Reading a nanobody interface with an anti-sigma factor antagonist

The starting design is a nanobody that sits against a mostly helical face of its target, a bacterial anti-sigma factor antagonist. Structures and binding changes alike come from computation, and no measurement has confirmed them.

Target sequence: MSLQITSSQSDAGVMIKLTGTVDTKTAPDLLLKLTELDLPSLSELKVDMHEMTFMSSAGLRALLFAKQKMDQNSTLIVYGACDGVVDTIKKTGLTQAIVISEE

Starting nanobody: QVQLQESGGGLVQAGGSLRLSCAASGSTFIFIFMGWYRQAPGKQREFVAISDGDFDVYAGSVKGRFTISRDNAKNTVYLQMNSLEPEDTAVYYCNVLGGFRDYWGQGTQVTVSA

Modelled complex:
């Protein structure tokens, strides 16, 4: 399984696009990418999941890591997640940290 | 309350090795992430290494030279630093993440002389 991560940056925030699968083998790549961002300075981090087929618990832990390094008034927004990923975020209680967009 | 106690810093010659330890106490929580950051004089604090328990991630500048490891029974994270260079000189901070809380140690000085 493979994962492609692309990002775009601006003064207002960062968007990361995930293509493929976030599983135990690829979650380290996601975590590394997140550590490379200046997370404390971000007001918003957008995660585009339209082309993502699966996200494991390791991937969700990486997103939680990112939110915890961001300012408490900042927002981590997930876009385009499939029903299975959305359900998993809700069942694990991560909606307290992660905003799910309907776009 | 979680308290982090770092040890193992010091002065070493270039090419040498040091092993940092950080023990977490005052908590029965299992920490999701345990890791290390560093801050050199006049620079921002930067990522060094982190362990999820399942996998480890390293900054590019230390990959292949530094090794992170954990002893979950002791709530302790280690950083083995080999082939040290003067550019590794910094205060090294232990960092652990449990639940929604982010904990930091007070730091331990590592100085690498030419």
């Amino acid at each position: 399984m493979s994962l492609q991560i692309t990002s775009s940056q601006s003064d207002a925030g960062v968007m990361i696009k995930l293509t493929g699968t976030v599983d135990t083998k690829t979650a380290p790549d996601l975590l590394l990418k997140l550590t490379e961002l200046d997370l404390p300075s971000l007001s918003e981090l957008k995660v585009d999941m339209h082309e993502m087929t699966f996200m494991s618990s390791a991937g969700l832990r990486a997103l939680l890591f990112a939110k915890q390094k961001m300012d408490q008034n900042s927002t981590l927004i997930v876009y385009g997640a499939c029903d299975g990923v959305v359900d998993t975020i809700k069942k694990t209680g991560l909606t307290q940290a992660i905003v799910i967009s309907e776009e | 309350q979680v308290q982090l106690q770092e040890s193992g810093g010091g002065l070493v010659q270039a090419g040498g090795s040091l092993r940092l330890s950080c023990a977490a106490s005052g908590s029965t929580f299992i920490f999701i992430f345990m890791g290390w950051y560093r801050q050199a004089p006049g620079k921002q604090r930067e990522f060094v290494a982190i362990s999820d328990g399942d996998f480890d991630v390293y900054a590019g500048s230390v990959k292949g030279r530094f090794t992170i490891s954990r002893d979950n029974a002791k709530n302790t994270v280690y950083l083995q630093m080999n082939s040290l260079e003067p550019e590794d000189t910094a205060v090294y901070y232990c960092n652990v993440l449990g639940g929604f809380r982010d904990y930091w140690g007070q730091g331990t000085q590592v100085t690498v002389s030419a």

Residues are numbered sequentially along each chain, without an antibody numbering scheme. In the binder's CDR2, Ile50, Phe55 and Val57 cover a hydrophobic patch formed by target Ala27, Pro28, Leu31, Leu32 and Phe65, while Asp52 and Asp54 form salt bridges with target Arg61. From CDR1, Ile32 rests on that arginine and Phe33 lies across target Leu31, Arg61 and Phe65. Framework Phe47 meets target Thr35.

In CDR3, Leu97 lies against target Phe65 and Gln68, and Phe100 against target Leu64 and Gln68, with a backbone hydrogen bond to the latter. Binder Asn95 and Asp102 hold target Lys69 by a hydrogen bond and a salt bridge, respectively. This design is the first lead, and each variant is made from and compared with the current lead.

What happens with F33E, D52G and R101F together?

Result: Predicted affinity falls sharply, and the variant cannot be placed reliably on the target. Binder Phe33 had covered target Leu31, Arg61 and Phe65, and Asp52 had paired with Arg61, whereas Arg101 only grazed target Gln68. Putting a charge on a greasy surface while removing a salt bridge is plausibly costly, though the effects cannot be separated.

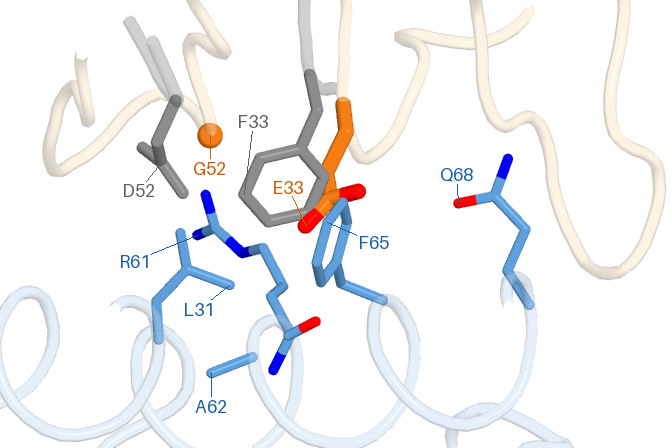
F33E and D52G near target Leu31, Arg61 and Phe65, with old side chains in gray, new ones in orange and target residues in blue. Only one of the repeated predictions is pictured each time, with dashes for its possible hydrogen bonds; the description keeps to bonds found in a majority of the models.

How does the pair D52N and V57L fare?

Result: Predicted binding is greatly reduced, with no trustworthy pose. Asparagine keeps the size of binder Asp52 but lacks the charge that attracts target Arg61. Leucine adds bulk where binder Val57 fitted against target Pro28, Leu31 and Leu32. Either replacement could be responsible.

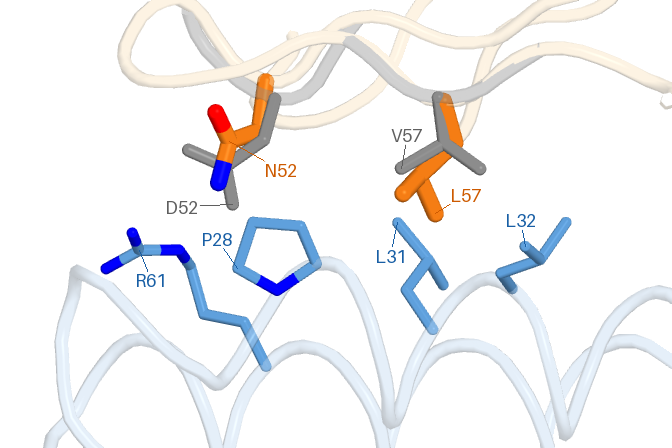
V57L and D52N laid onto the earlier design's pose, beside target Pro28, Leu31, Leu32 and Arg61.

What do N95D and F100R do in CDR3?

Result: The pair is expected to reduce affinity. Binder Asp95 turns the hydrogen bond with target Lys69 into a salt bridge, but Arg100 only brushes target Gln68 and Gln96, giving up the phenylalanine's packing and backbone hydrogen bond. Binder Leu97 gains contact with Lys69, while Ile32 leaves target Arg61. A new salt bridge does not guarantee a net gain.

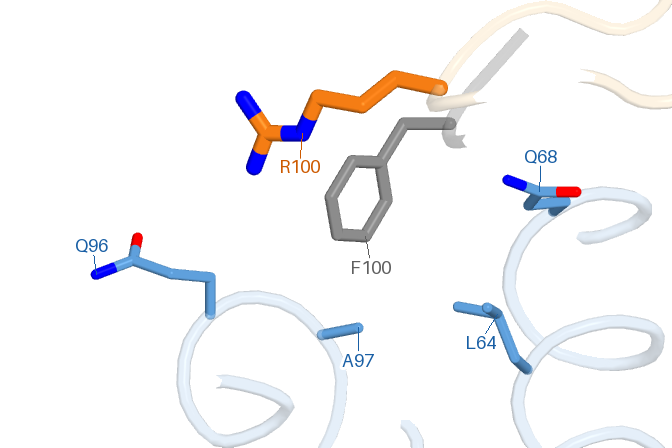
F100R beside target Leu64, Gln68 and Gln96.

And if N95R is combined with D102S?

Result: Predicted affinity falls a long way, and no dependable pose emerges. Both original binder residues engaged target Lys69. Serine removes the negative partner and arginine brings a like charge, so the surface facing the lysine probably becomes unwelcoming.

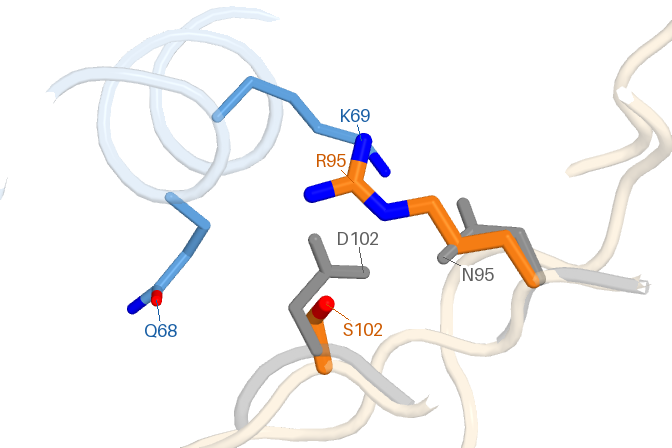
N95R and D102S laid onto the earlier design's pose, near target Gln68 and Lys69.

What follows from Y58F with G99T?

Result: Predicted binding is essentially unchanged. Binder position 58 skims target Leu32 with or without its hydroxyl. Thr99 makes a backbone hydrogen bond to target Gln68, while binder Phe100 loses its own, along with its contact on target Leu64. This looks like an even trade, and the starting design remains the lead.

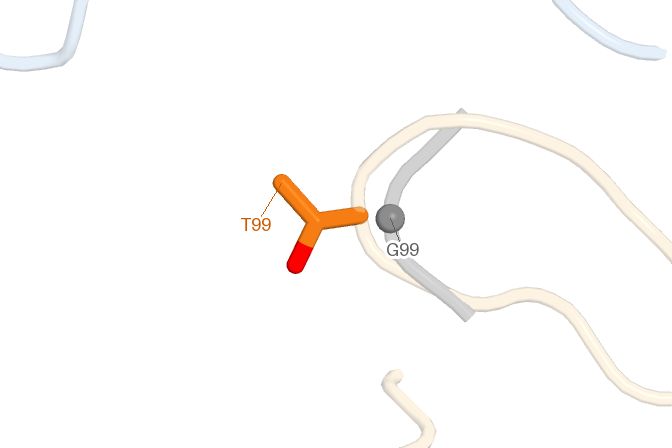
G99T, with no target residue near enough to be drawn.

How do G53L and D54E affect the design?

Result: Predicted affinity rises. Binder Glu54 keeps the salt bridge to target Arg61, and Leu53, like the glycine, makes no steady contact. Binder Leu97 gains target Lys69, while Phe100 loses its packing on target Leu64 and its hydrogen bond to Gln68. A longer acid or a less flexible loop might help, but the contacts do not settle it. Both replacements enter the current lead.

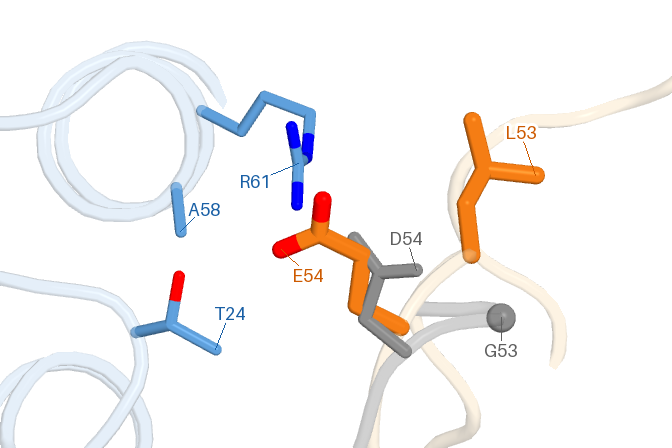
D54E and G53L near target Thr24, Ala58 and Arg61.

What comes of I50F, V57Y and Y58L?

Result: A large fall in affinity is predicted. Binder Phe50 keeps target Phe65 but loses Leu31, Tyr57 loses target Leu32, and Leu58 remains peripheral. Binder Phe55 shifts from target Ala27 and Leu31 toward Thr24, and Ile32 leaves target Arg61, though framework Tyr37 picks up target Lys69. The added rings seem to disturb a patch better served by compact, branched side chains.

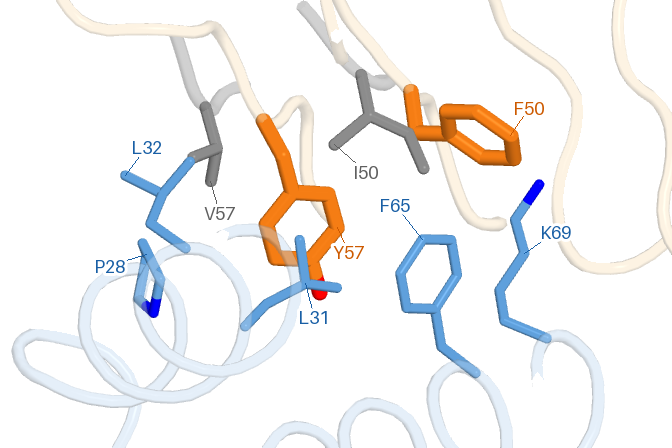
V57Y and I50F among target Pro28, Leu31, Leu32 and Phe65.

What about F33S, I50F and L97E?

Result: Predicted binding is reduced. Binder Ser33 hardly reaches target Phe65 and abandons Leu31 and Arg61, while Phe50 again misses Leu31. Glu97 still lies on target Phe65 and Gln68 but loses Lys69, despite their opposite charges. Binder Tyr37 and Phe100 gain contacts, yet these apparently cannot offset the thinner hydrophobic cover.

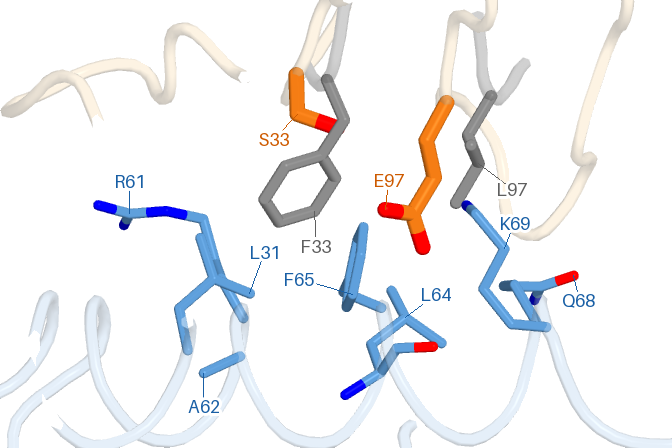
L97E and F33S near target Leu31, Arg61, Phe65, Gln68 and Lys69.

How does the lead respond to D52Q and G99R?

Result: Predicted affinity falls. Neutral binder Gln52 makes only glancing contact with target Arg61, in place of the salt bridge. Arg99 loses the backbone hydrogen bond that Gly99 makes to target Gln68 in the current lead, and binder Leu97 slips off target Lys69. Charge at position 52 appears to matter, although it is not tested alone.

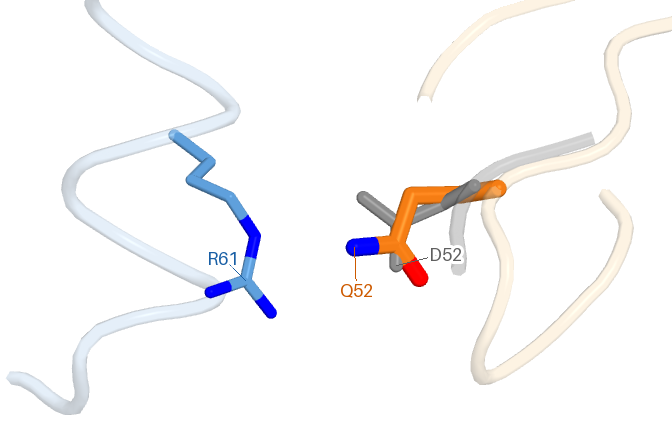
D52Q beside target Arg61.

What is the effect of E54D, L97Q and F100L?

Result: Predicted binding stays about level, so the lead stands. Binder Asp54 preserves the salt bridge to target Arg61, Gln97 still rests on target Phe65 and Gln68 but not Lys69, and Leu100 grazes Gln68 as the phenylalanine did. These positions seem fairly tolerant, unless opposing effects cancel.

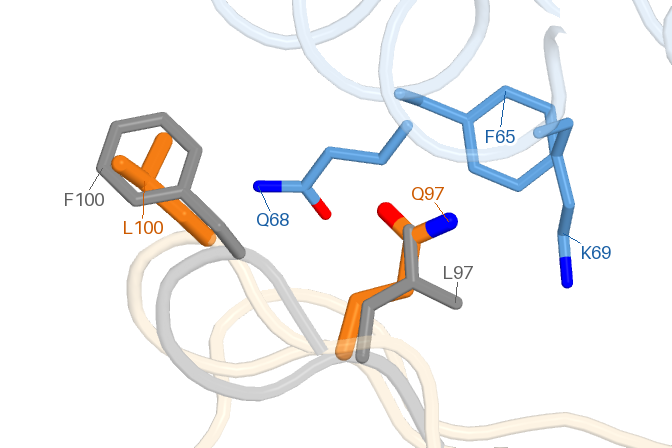
L97Q and F100L near target Phe65, Gln68 and Lys69.

Where do D56N, F100L and R101G take the design?

Result: The combination is expected to enhance affinity. Neither binder Asn56 nor Leu100 contacts the target steadily, Gly101 just brushes target Gln68, and Leu97 loses its packing on that glutamine. The contacts do not explain the gain, though removing Arg101 might ease repulsion from a face bearing target Arg61 and Lys69. All three replacements are carried forward.

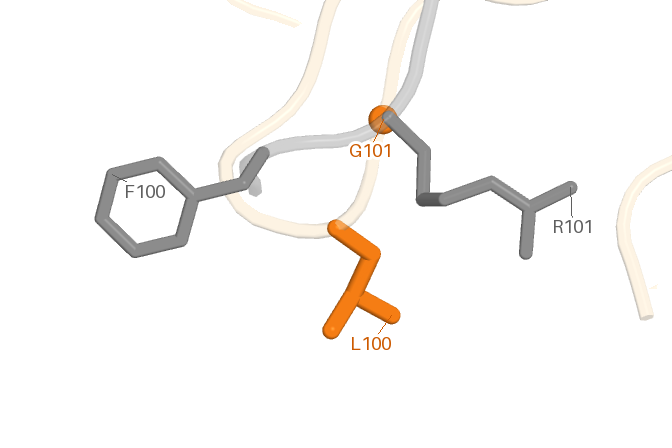
F100L and R101G, with the old binder laid onto the new pose and no target residue close enough to be drawn.

What does F33M do on its own?

Result: Predicted binding is improved. Binder Met33 covers the same target Leu31, Arg61 and Phe65 as the ring did. Around it, Leu53 now leans on Arg61, Glu54 hydrogen-bonds to target Thr24, and Leu97 exchanges target Lys69 for Gln68. A flexible side chain that is still hydrophobic may let the neighboring loop settle closer. Met33 joins the current lead.

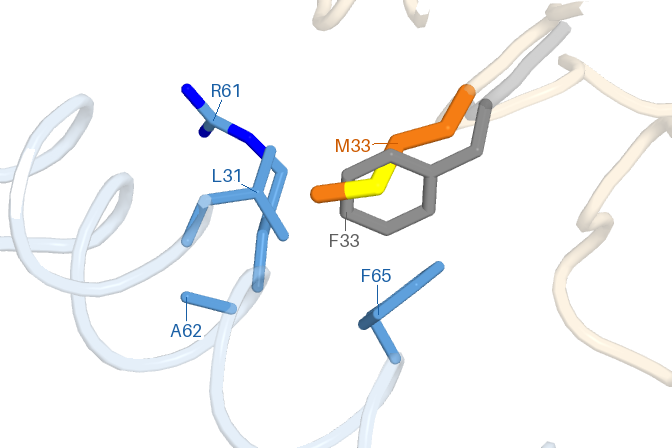
F33M against target Leu31, Arg61 and Phe65.

How does F55L compare?

Result: Predicted affinity falls steeply. Binder Phe55 spans target Ala27, Pro28 and Leu31, whereas leucine reaches only Pro28. The contacts of binder Leu53 with target Arg61 and Glu54 with target Thr24 also disappear, despite new packing by Phe47 and Leu97. Hydrophobicity alone seems insufficient here without the ring's reach and broad face.

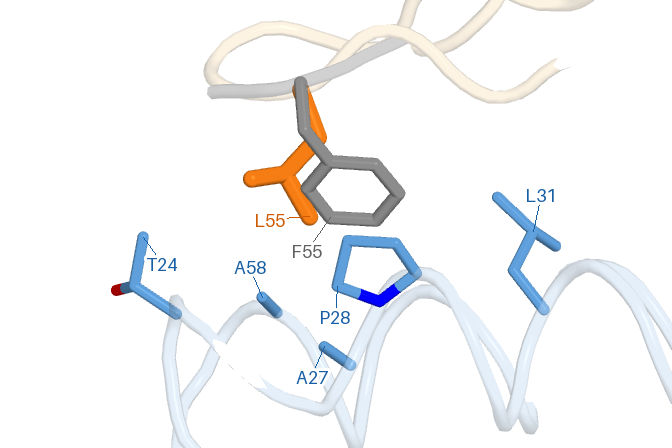
F55L near target Ala27, Pro28 and Leu31.

What happens when D52G, L53A and Y58F are combined?

Result: Predicted binding is much reduced, and the binder's position becomes uncertain. Glycine and alanine strip away the salt bridge and packing that binder Asp52 and Leu53 offered target Arg61. Y58F, at the fringe near target Leu32, appeared earlier in a neutral variant, so the losses around the arginine are the likelier cause.

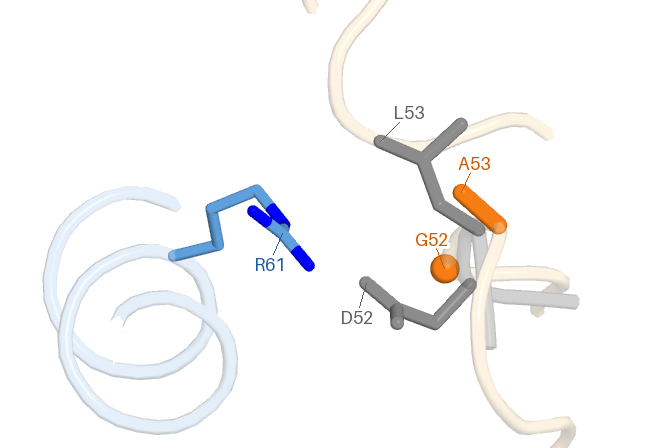
D52G and L53A beside target Arg61.

What does F31P do in CDR1?

Result: Predicted affinity holds about steady. Neither phenylalanine nor proline at binder position 31 makes lasting contact with the target, which probably explains why such a different side chain is tolerated. The lead keeps Phe31.

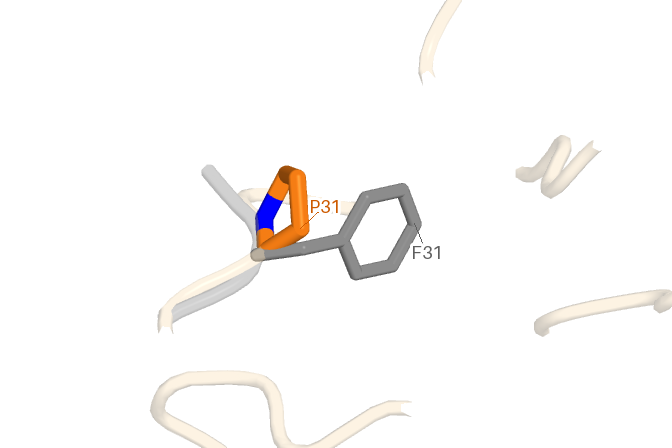
F31P, with no target residue within drawing range.

How does F55M fare?

Result: This replacement is expected to reduce affinity. Binder Met55 retains target Ala27, Pro28 and Leu31 and adds Ala58, and Gly99 regains its hydrogen bond to target Gln68. However, binder Leu53, Glu54 and Leu97 lose their respective contacts with target Arg61, Thr24 and Gln68. Methionine's reach may explain why it costs less than leucine, but a rigid ring seems to support the loop better.

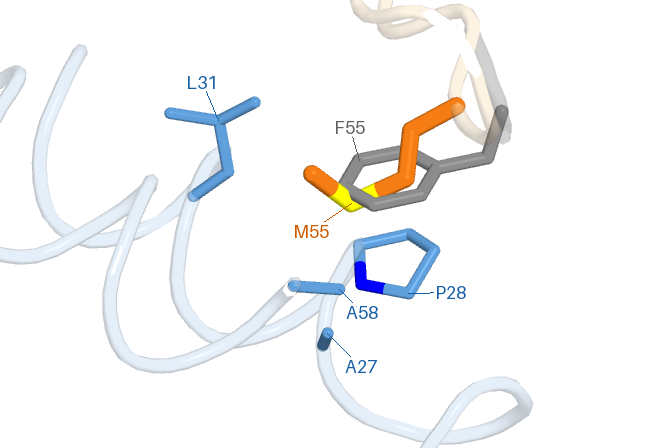
F55M against target Ala27, Pro28, Leu31 and Ala58.

What do I50L, E54S and D102T produce?

Result: Predicted affinity falls. Binder Leu50 keeps target Leu31 and Phe65. Ser54 offers target Arg61 a hydrogen bond instead of a salt bridge and loses Thr24, while Thr102 leaves target Lys69 for Gln68. The lost charge pairs are the most plausible cause.

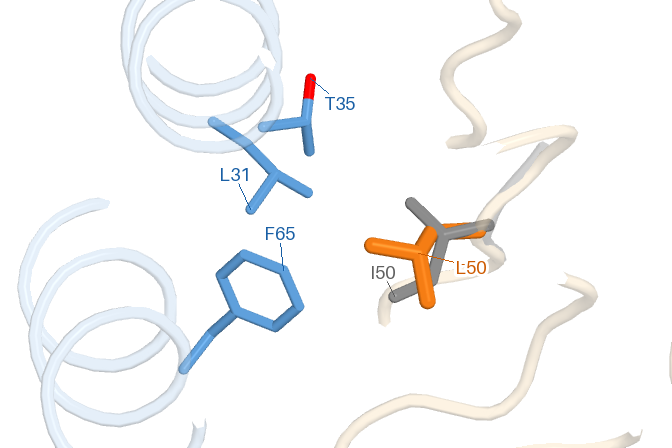
I50L near target Leu31, Thr35 and Phe65.

The best design overall is the lead reached with F33M, which also carries G53L, D54E, D56N, F100L and R101G. Its modelled interface is confident, and its predicted binding is greatly improved over the start.

Final nanobody: QVQLQESGGGLVQAGGSLRLSCAASGSTFIFIMMGWYRQAPGKQREFVAISDLEFNVYAGSVKGRFTISRDNAKNTVYLQMNSLEPEDTAVYYCNVLGGLGDYWGQGTQVTVSA

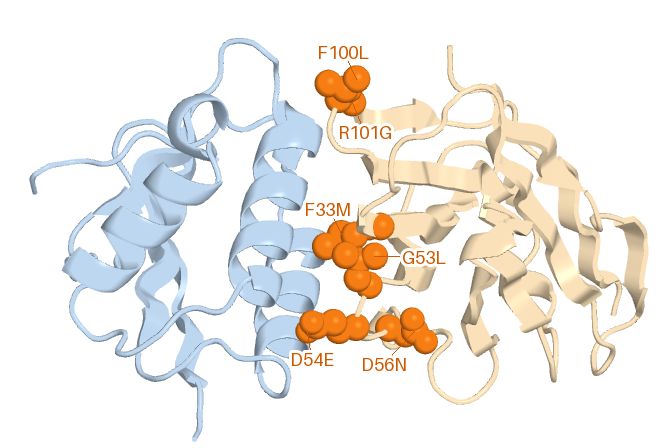
The whole final complex, with the target in pale blue, the binder in pale orange and side chains that differ from the start as orange spheres.

The predictions favor close hydrophobic cover of target Ala27, Pro28, Leu31, Leu32 and Phe65. The clearest preferences, each tested alone, are binder Phe55 over leucine or methionine, and Met33 over phenylalanine. Compact Ile50 and Val57 complete the cover, with Phe47 on target Thr35 and Leu97 on target Phe65 and Gln68. Variants with a polar residue at 33 or added rings at 50 or 57 all do worse, though always alongside other replacements.

The predictions also favor acidic partners for the target's positive charges. Target Arg61 takes binder Asp52 and an acid at 54, flanked by Ile32 and Leu53, and Glu54 can also reach target Thr24. Target Lys69 takes binder Asp102, supported by Asn95 and Tyr37. Avoid neutralizing these acids or adding arginine to CDR3, since every variant doing so is predicted to bind more weakly. Binder positions 31, 56, 58, 100 and 101 make little contact in the final design and appear to offer the most room for change.